Interviewer: What is the target?

Designer: A DUF2750 domain-containing protein from Gammaproteobacteria, possibly just one domain of it.

Interviewer: Here is its sequence: MSITSKTDEEIIAIAQPMIDAVVNASNRQDWAAFCAYQTDEEAQDPNNKEHVLKLWQENEFFTSLSLDREILAVLRNNEVAQIVWKQTSDVVPGERLARYFIKEIDQQIKEIGFLIN

And the starting 77-residue minibinder: MAEEILEKLEKYLDEMQELSPSPKLIIKKVRNIPPSKYSDEIEETLEKIDEVLSEPNPDDQRIFNLIFELDDLIEKQ

Backbone model:
């Protein structure tokens, strides 16, 4: 059963623990925990790891992410579910738009995108 | 032409401060396909990406939908 056929509440219930894990991992700068839900291809790509490590080194926002979030929407397209929320930092002022993309791959729910702008 | 579109898309994604580079991985996959072997659907999708990126305020949601559509098309080829 595709993730996109589930209700908003069901999708959020699946995604929230995943989002909690990746946000906590980002705050700890823990790559192994951070990539835990990514596809093997993404998790094993050295460019992916290097990019994220550089982002943590250069941008305080991404290592001080608030664990409180206001979910704004659940969107569905091309068998991909997208969870959208306002992301804030405990240190850096301002609100940014966060997007988390999940898809069922080989009977597992995987992260296929996480963006904050 | 295709490489120009992919460079624009990559720059656009760089400005989003990504934490997960799945969209950039898809760009890498497209770069590995010779342009002479693009399906019509891949070419159409790249052209749509270029059109959206050429707008003054590109629609982020439209870009992501097209990127994931492109990934599906690559997997079918």
């Amino acid at each position: 059963m595709s993730i996109t056929s589930k209700t908003d509440e069901e999708i959020i219930a699946i995604a929230q623990p995943m989002i909690d894990a990746v946000v906590n991992a980002s705050n700890r700068q823990d790559w192994a925990a951070f990539c835990a839900y990514q596809t093997d291809e993404e998790a094993q790509d050295p460019n992916n790891k290097e990019h994220v490590l550089k982002l943590w080194q250069e941008n305080e926002f991404f290592t001080s992410l608030s664990l409180d979030r206001e979910i704004l929407a659940v969107l569905r397209n091309n068998e991909v579910a997208q969870i959208v929320w306002k992301q804030t930092s405990d240190v850096v002022p301002g609100e940014r738009l966060a997007r988390y993309f999940i898809k069922e791959i080989d009977q597992q729910i995987k992260e296929i995108g996480f963006l904050i702008n | 032409m295709a490489e120009e579109i992919l460079e624009k898309l990559e720059k656009y994604l760089d400005e989003m401060q990504e934490l997960s580079p799945s969209p950039k991985l898809i760009i890498k996959k497209v770069r590995n396909i010779p342009p002479s072997k693009y399906s019509d659907e891949i070419e159409e999708t790249l052209e749509k990406i270029d059109e959206v990126l050429s707008e003054p305020n590109p629609d982020d949601q439209r870009i992501f939908n097209l990127i994931f559509e492109l990934d599906d098309l690559i997997e079918k080829q």

Where is the site?

Designer: It spans target helices bearing Phe34, Glu41, Leu55 and Phe62, and strands bearing Phe101 and Ile112 through Asn117. The binder meets it with a loop and its second and fourth helices. All structures and outcomes here are computational predictions, not experimental measurements.

Interviewer: What does the binder candidate p.Gln17Ile + p.Lys28Arg do?

Designer: Predicted affinity is essentially unchanged. In the loop, Ile17 trades a hydrogen bond to target Arg96 for contact with Leu55 and backbone pairing with Ile116. In helix 2, Arg28 forms a salt bridge with target Asp45. These gains bring no clear benefit, so the starting design remains the current lead.

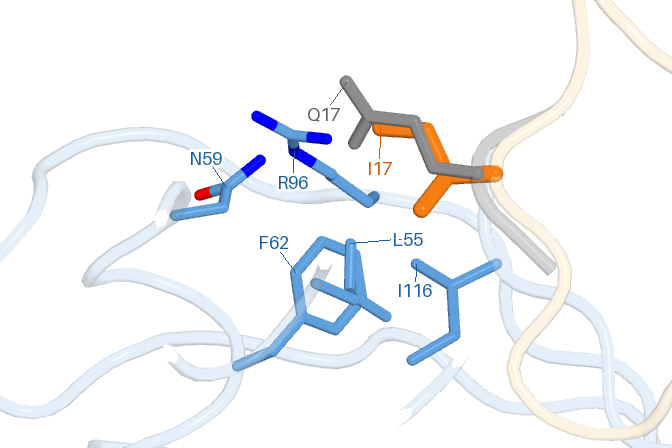
p.Gln17Ile near target Leu55, Phe62 and Arg96, with the old side chain gray, the new one orange and target residues blue. These views use one predicted model apiece and draw its polar contacts as dashes; some don't hold up in repeat predictions, and the text doesn't count them.

Interviewer: And p.Glu18Leu + p.Pro21Gly + p.Ser22Gly?

Designer: Predicted affinity increases, making this the current lead. Leu18 keeps glutamate's contacts with target His51 and Leu115, without the charge. At the start of helix 2, both glycines hydrogen-bond through their backbones to target Glu42, and Gly21 also to Asn48. Removing side chains may allow a closer approach, though no mutation is isolated.

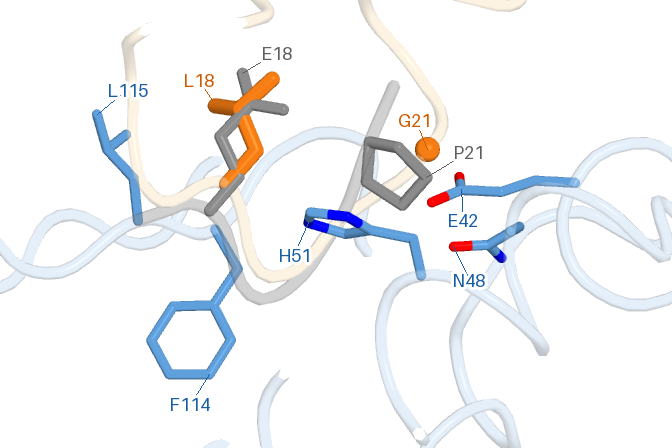
p.Glu18Leu and p.Pro21Gly with target Glu42, Asn48, His51 and Leu115.

Interviewer: What about p.Met16Gln + p.Gln17Ile + p.Lys28Arg?

Designer: This is expected to enhance affinity greatly, and all three carry forward. Gln16 hydrogen-bonds to target Asn117, which methionine only grazed. Ile17 again reaches target Leu55 and Ile116, adding a backbone bond to Asn117, and Arg28 pairs with Asp45. Those two mutations did little before, so the difference could come from Gln16, the altered background, or both.

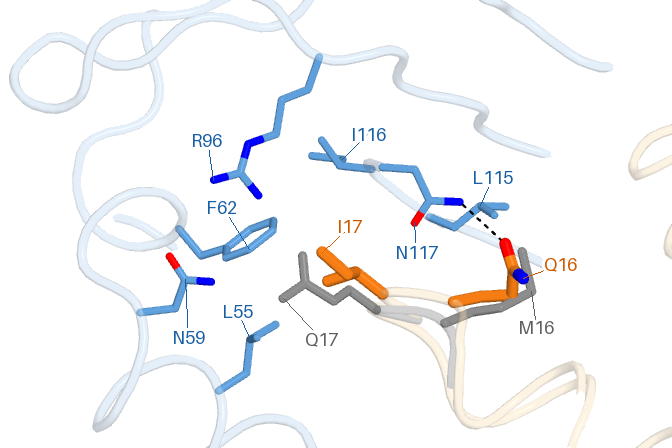
p.Gln17Ile and p.Met16Gln beside target Leu55, Phe62, Ile116 and Asn117.

Interviewer: How does p.Arg28Asn + p.Phe64Tyr + p.Phe68Ser fare?

Designer: Predicted affinity decreases sharply, and the binder's placement is too uncertain to describe new contacts. In the current lead, these helix 4 phenylalanines cover target Phe101, Leu115 and Ile112. Making them more polar while removing Arg28's charge plausibly weakens both helices' hold.

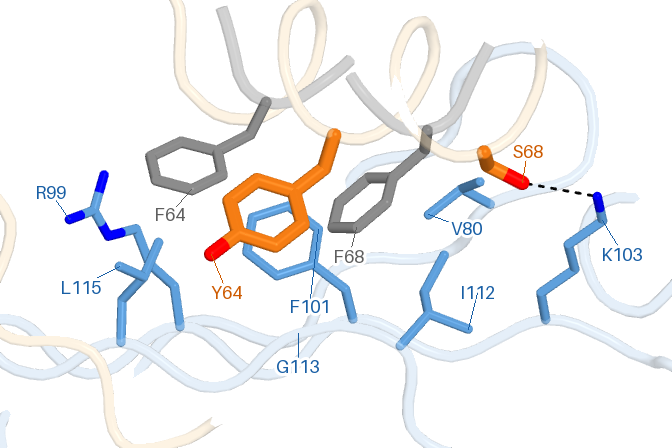
p.Phe64Tyr and p.Phe68Ser opposite target Phe101, Ile112 and Leu115.

Interviewer: And p.Gly21Ala + p.Pro23Asp?

Designer: Expect a large reduction in affinity. Ala21 rests against target Asn48 but loses the backbone bond to Glu42, while Asp23, like proline, only brushes Ile112. Loop bonds to target Phe114 and Asn117 also go. The added methyl might displace the loop, or aspartate might suit this acidic neighborhood poorly.

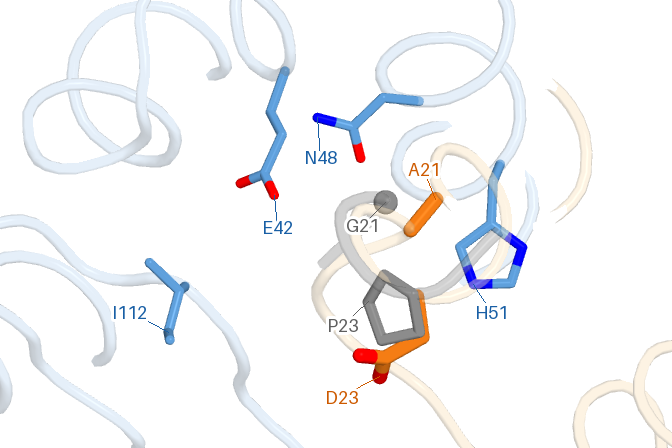
p.Gly21Ala and p.Pro23Asp near target Glu42, Asn48 and Ile112.

Interviewer: What happens with p.Lys29His + p.Glu69Asp?

Designer: Predicted affinity increases, and this becomes the current lead. His29 replaces a salt bridge to target Glu41 with a hydrogen bond. The shorter Asp69 in helix 4 keeps its bonds to target Asn77 and Asn78. Binder Glu75 no longer sits close to target Glu41, perhaps easing repulsion, but the contacts give no firm explanation.

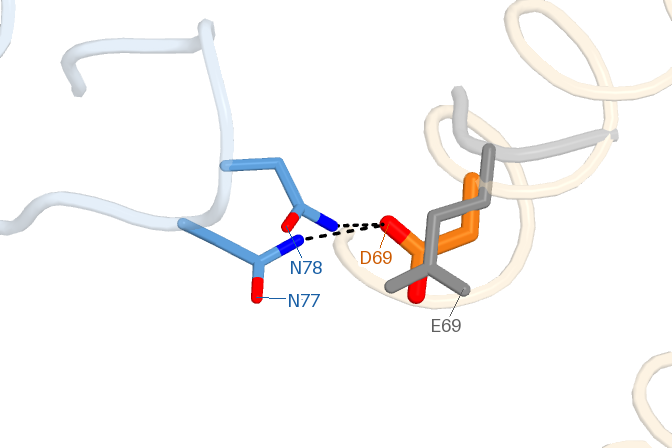
p.Glu69Asp beside target Asn77 and Asn78.

Interviewer: And p.Leu18Tyr + p.Arg28Phe?

Designer: These are expected to reduce affinity substantially. Tyr18 occupies the patch around target Phe34, Leu55 and Phe62 that Leu19 normally uses, and binder Ile17 loses its backbone bonds, suggesting the loop has slipped. Phe28 finds no lasting partner to replace the salt bridge with target Asp45.

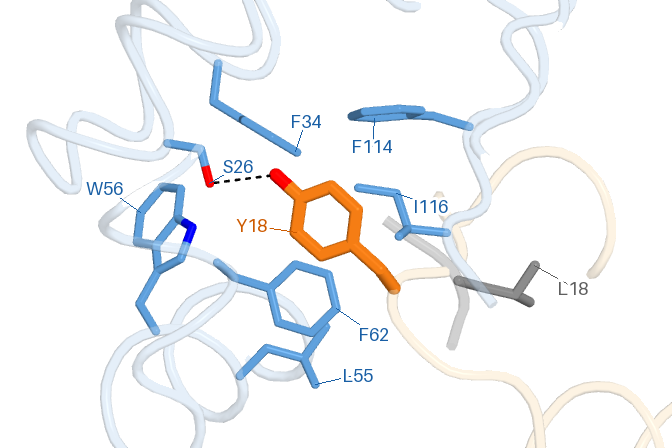
p.Leu18Tyr among target Ser26, Phe34, Leu55 and Phe62.

Interviewer: What about p.Glu15Ser + p.Ser20Gly?

Designer: Predicted affinity increases, so both join the current lead. Position 15, in helix 1, has no persistent target contact either way. Gly20 gives up serine's hydrogen bond to target Phe114 and only skims the surface. The contacts don't explain the gain; loop flexibility or reduced negative charge might.

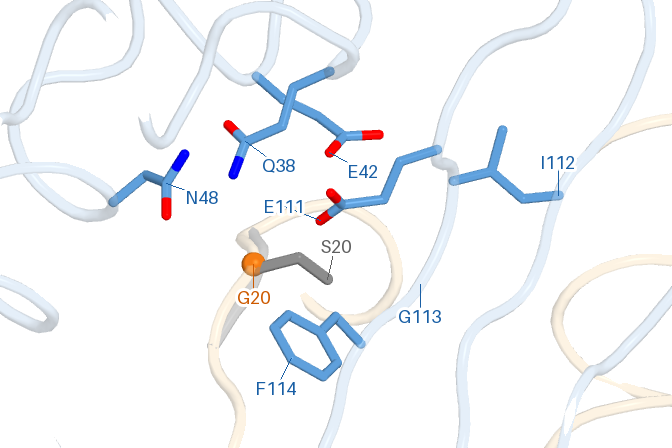
p.Ser20Gly near target Gln38, Asn48 and Phe114.

Interviewer: How about p.Leu19Gln + p.Asp60Asn?

Designer: There is a large decrease in predicted affinity. Gln19 keeps the backbone pairing with target Phe114 but loses Phe34 and Leu55. A polar amide probably suits that hydrophobic pocket poorly, and the new bond from Asn60 in helix 4 to target Arg99 doesn't compensate.

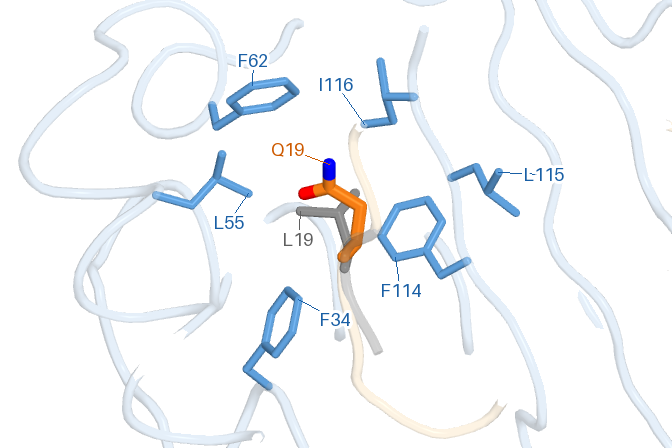
p.Leu19Gln among target Phe34, Leu55, Phe62 and Phe114.

Interviewer: And p.Leu18Ser + p.Asp69Arg?

Designer: Predicted affinity decreases markedly. Ser18 adds a bond to target Phe114, but Arg69 merely lies against Asn78, losing aspartate's hydrogen bonds to it and Asn77. Binder Asp72 also loses its salt bridge to target Lys103. The long, positive arginine may unsettle this edge, though serine could share the blame.

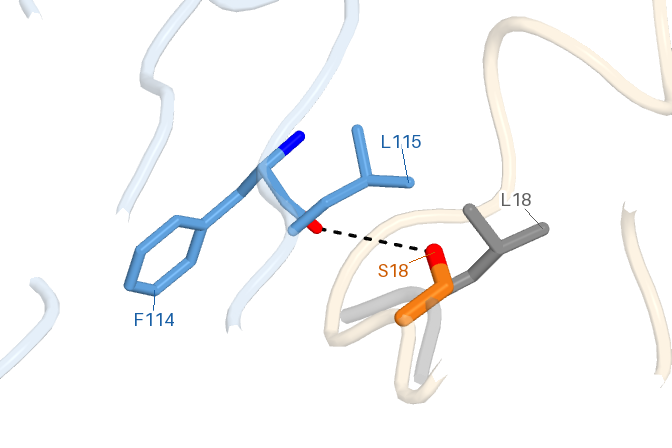
p.Leu18Ser beside target Phe114 and Leu115.

Interviewer: What does p.Leu19Tyr + p.Leu25Asp do?

Designer: It is expected to reduce affinity considerably. Tyr19 stays in the pocket and adds hydrogen bonds to target Ser26 and Phe62, but binder Ile17 loses its backbone bonds, perhaps displaced by the ring. In helix 2, Leu25 lay against target Glu41 and Glu42; Asp25 brings a likely repulsive charge near Glu41 and Asp45.

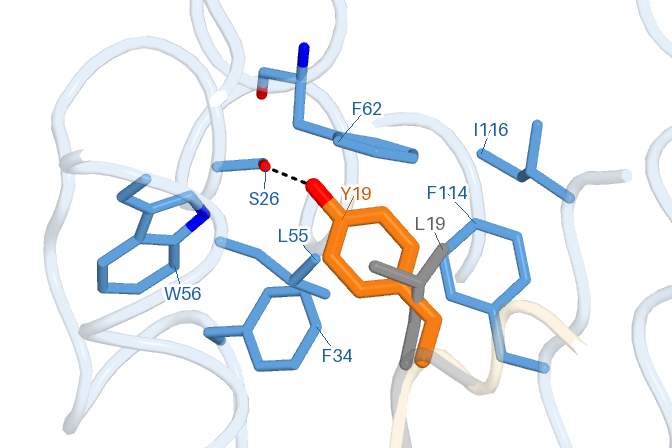
p.Leu19Tyr among target Ser26, Phe34, Phe62 and Phe114.

Interviewer: And p.Leu18Asn + p.Gln61Met?

Designer: Predicted affinity decreases steeply, with no reliable binding arrangement to inspect. Methionine cannot reproduce the hydrogen bonds from Gln61, in helix 4, to target Gln82 and Arg99. Asn18 could in principle keep the backbone bond to target His51, but its effect can't be separated.

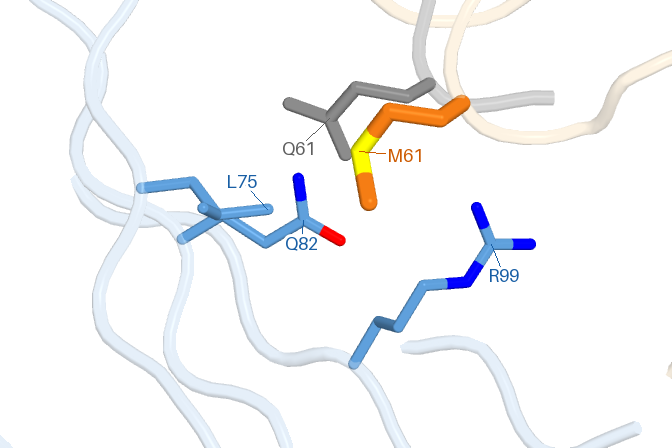
p.Gln61Met near target Leu75, Gln82 and Arg99.

Interviewer: What about p.Gln16Lys + p.Gly20Leu?

Designer: The pair is expected to reduce affinity greatly. Lys16 loses the hydrogen bond to target Asn117. Leu20 pairs its backbone with target Phe114, and Leu18 takes over Ile17's pairing with Ile116. The loop seems to slide by one residue, possibly to accommodate the new leucine.

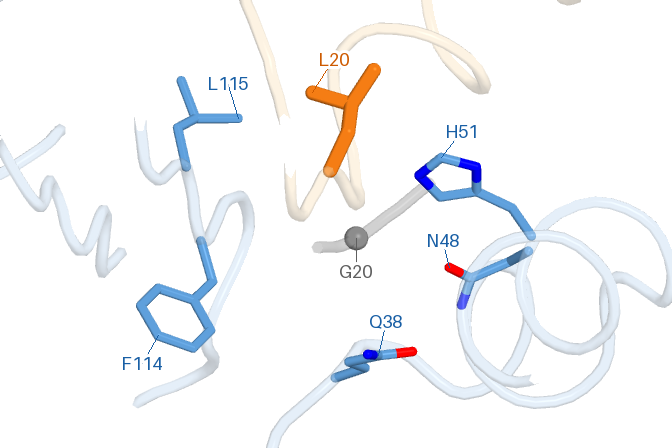
p.Gly20Leu near target Asn48, His51 and Phe114.

Interviewer: And p.Glu7Asp + p.Ile17Gln + p.Phe68Tyr?

Designer: Predicted affinity decreases. Position 7, in helix 1, stays off the interface. Gln17 keeps its backbone bonds but loses target Leu55, and binder Leu19 loses target Phe34. Tyr68 adds contact with target Val80 and a bond to Ile112's backbone. Poorer hydrophobic packing by the loop may outweigh those additions.

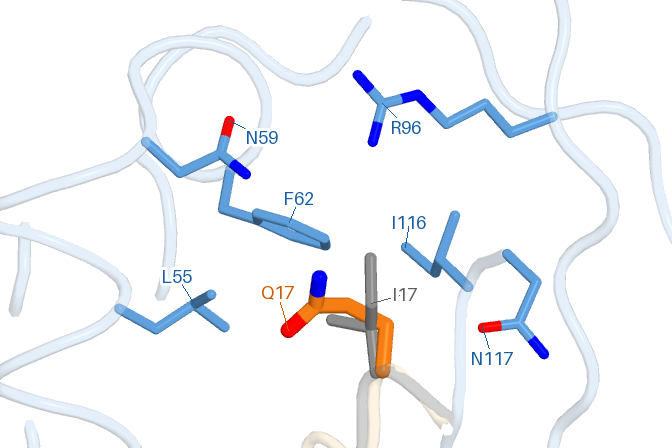
p.Ile17Gln beside target Leu55, Phe62 and Ile116.

Interviewer: How does p.Gly22Lys + p.Leu25His + p.Arg28Tyr fare?

Designer: A large decrease in affinity is predicted. Lys22 leans on target Glu42 and Ile112, which glycine hardly reached, and His25 hydrogen-bonds to Glu42 and Asp45. Tyr28, however, loses the salt bridge to target Asp45. That loss, or crowding from the larger side chains, may be responsible.

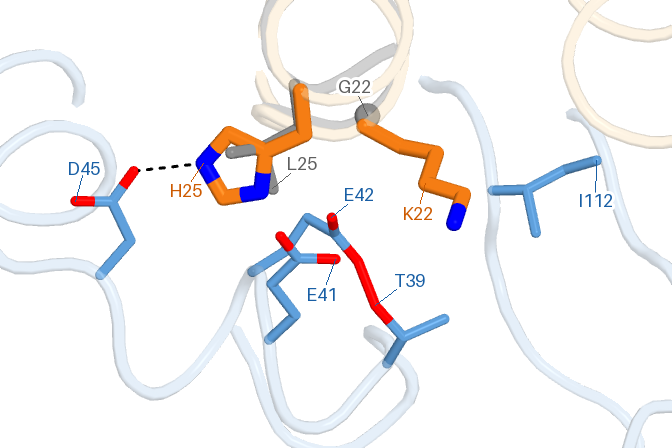
p.Leu25His and p.Gly22Lys with target Glu41, Glu42, Asp45 and Ile112.

Interviewer: And p.Gln61Gly + p.Phe68His?

Designer: Predicted affinity decreases strongly. Gly61 forfeits the bonds to target Gln82 and Arg99 and may destabilize helix 4. His68 bonds to target Ile112's backbone but loses Phe101, probably because its smaller, polar ring covers that surface less well.

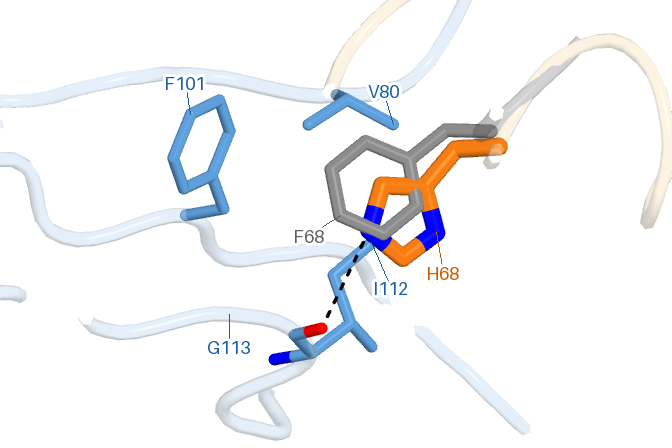
p.Phe68His near target Val80, Phe101 and Ile112.

Interviewer: Which design is best overall?

Designer: The candidate that added p.Glu15Ser + p.Ser20Gly. Its modelled interface is confident, and its predicted affinity is far above the starting design's.

Its sequence is: MAEEILEKLEKYLDSQILLGGGPKLIIRHVRNIPPSKYSDEIEETLEKIDEVLSEPNPDDQRIFNLIFDLDDLIEKQ

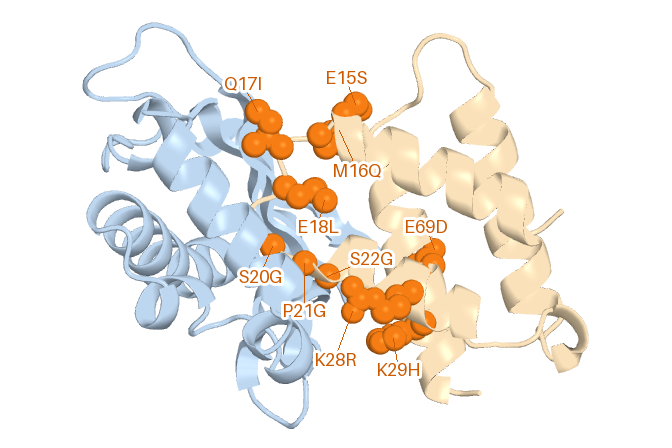
The final complex, target pale blue and binder pale orange, with side chains that differ from the start as orange spheres.

Interviewer: So what does this target want from a binder?

Designer: The predictions favor a loop whose backbone pairs with target Phe114 and Ile116, with hydrophobic Ile17 and Leu19 against target Leu55 and Phe62, and Gln16 bonding to target Asn117. They favor leucine at binder position 18 and glycines at 20 to 22.

In helix 2, they favor Leu25, positive Arg28 and hydrogen-bonding His29 facing target Glu41, Glu42 and Asp45. In helix 4, they favor aromatic Phe64 and Phe68 over target Phe101, bordered by polar Gln61 and acidic Asp69 and Asp72.

Since mutations came in groups, individual preferences remain inferences. The predictions argue against bulk that shifts the loop, polar replacements at hydrophobic anchors, negative charge at binder position 25, and giving up Arg28 or Gln61. Extra hydrogen bonds did not offset such changes.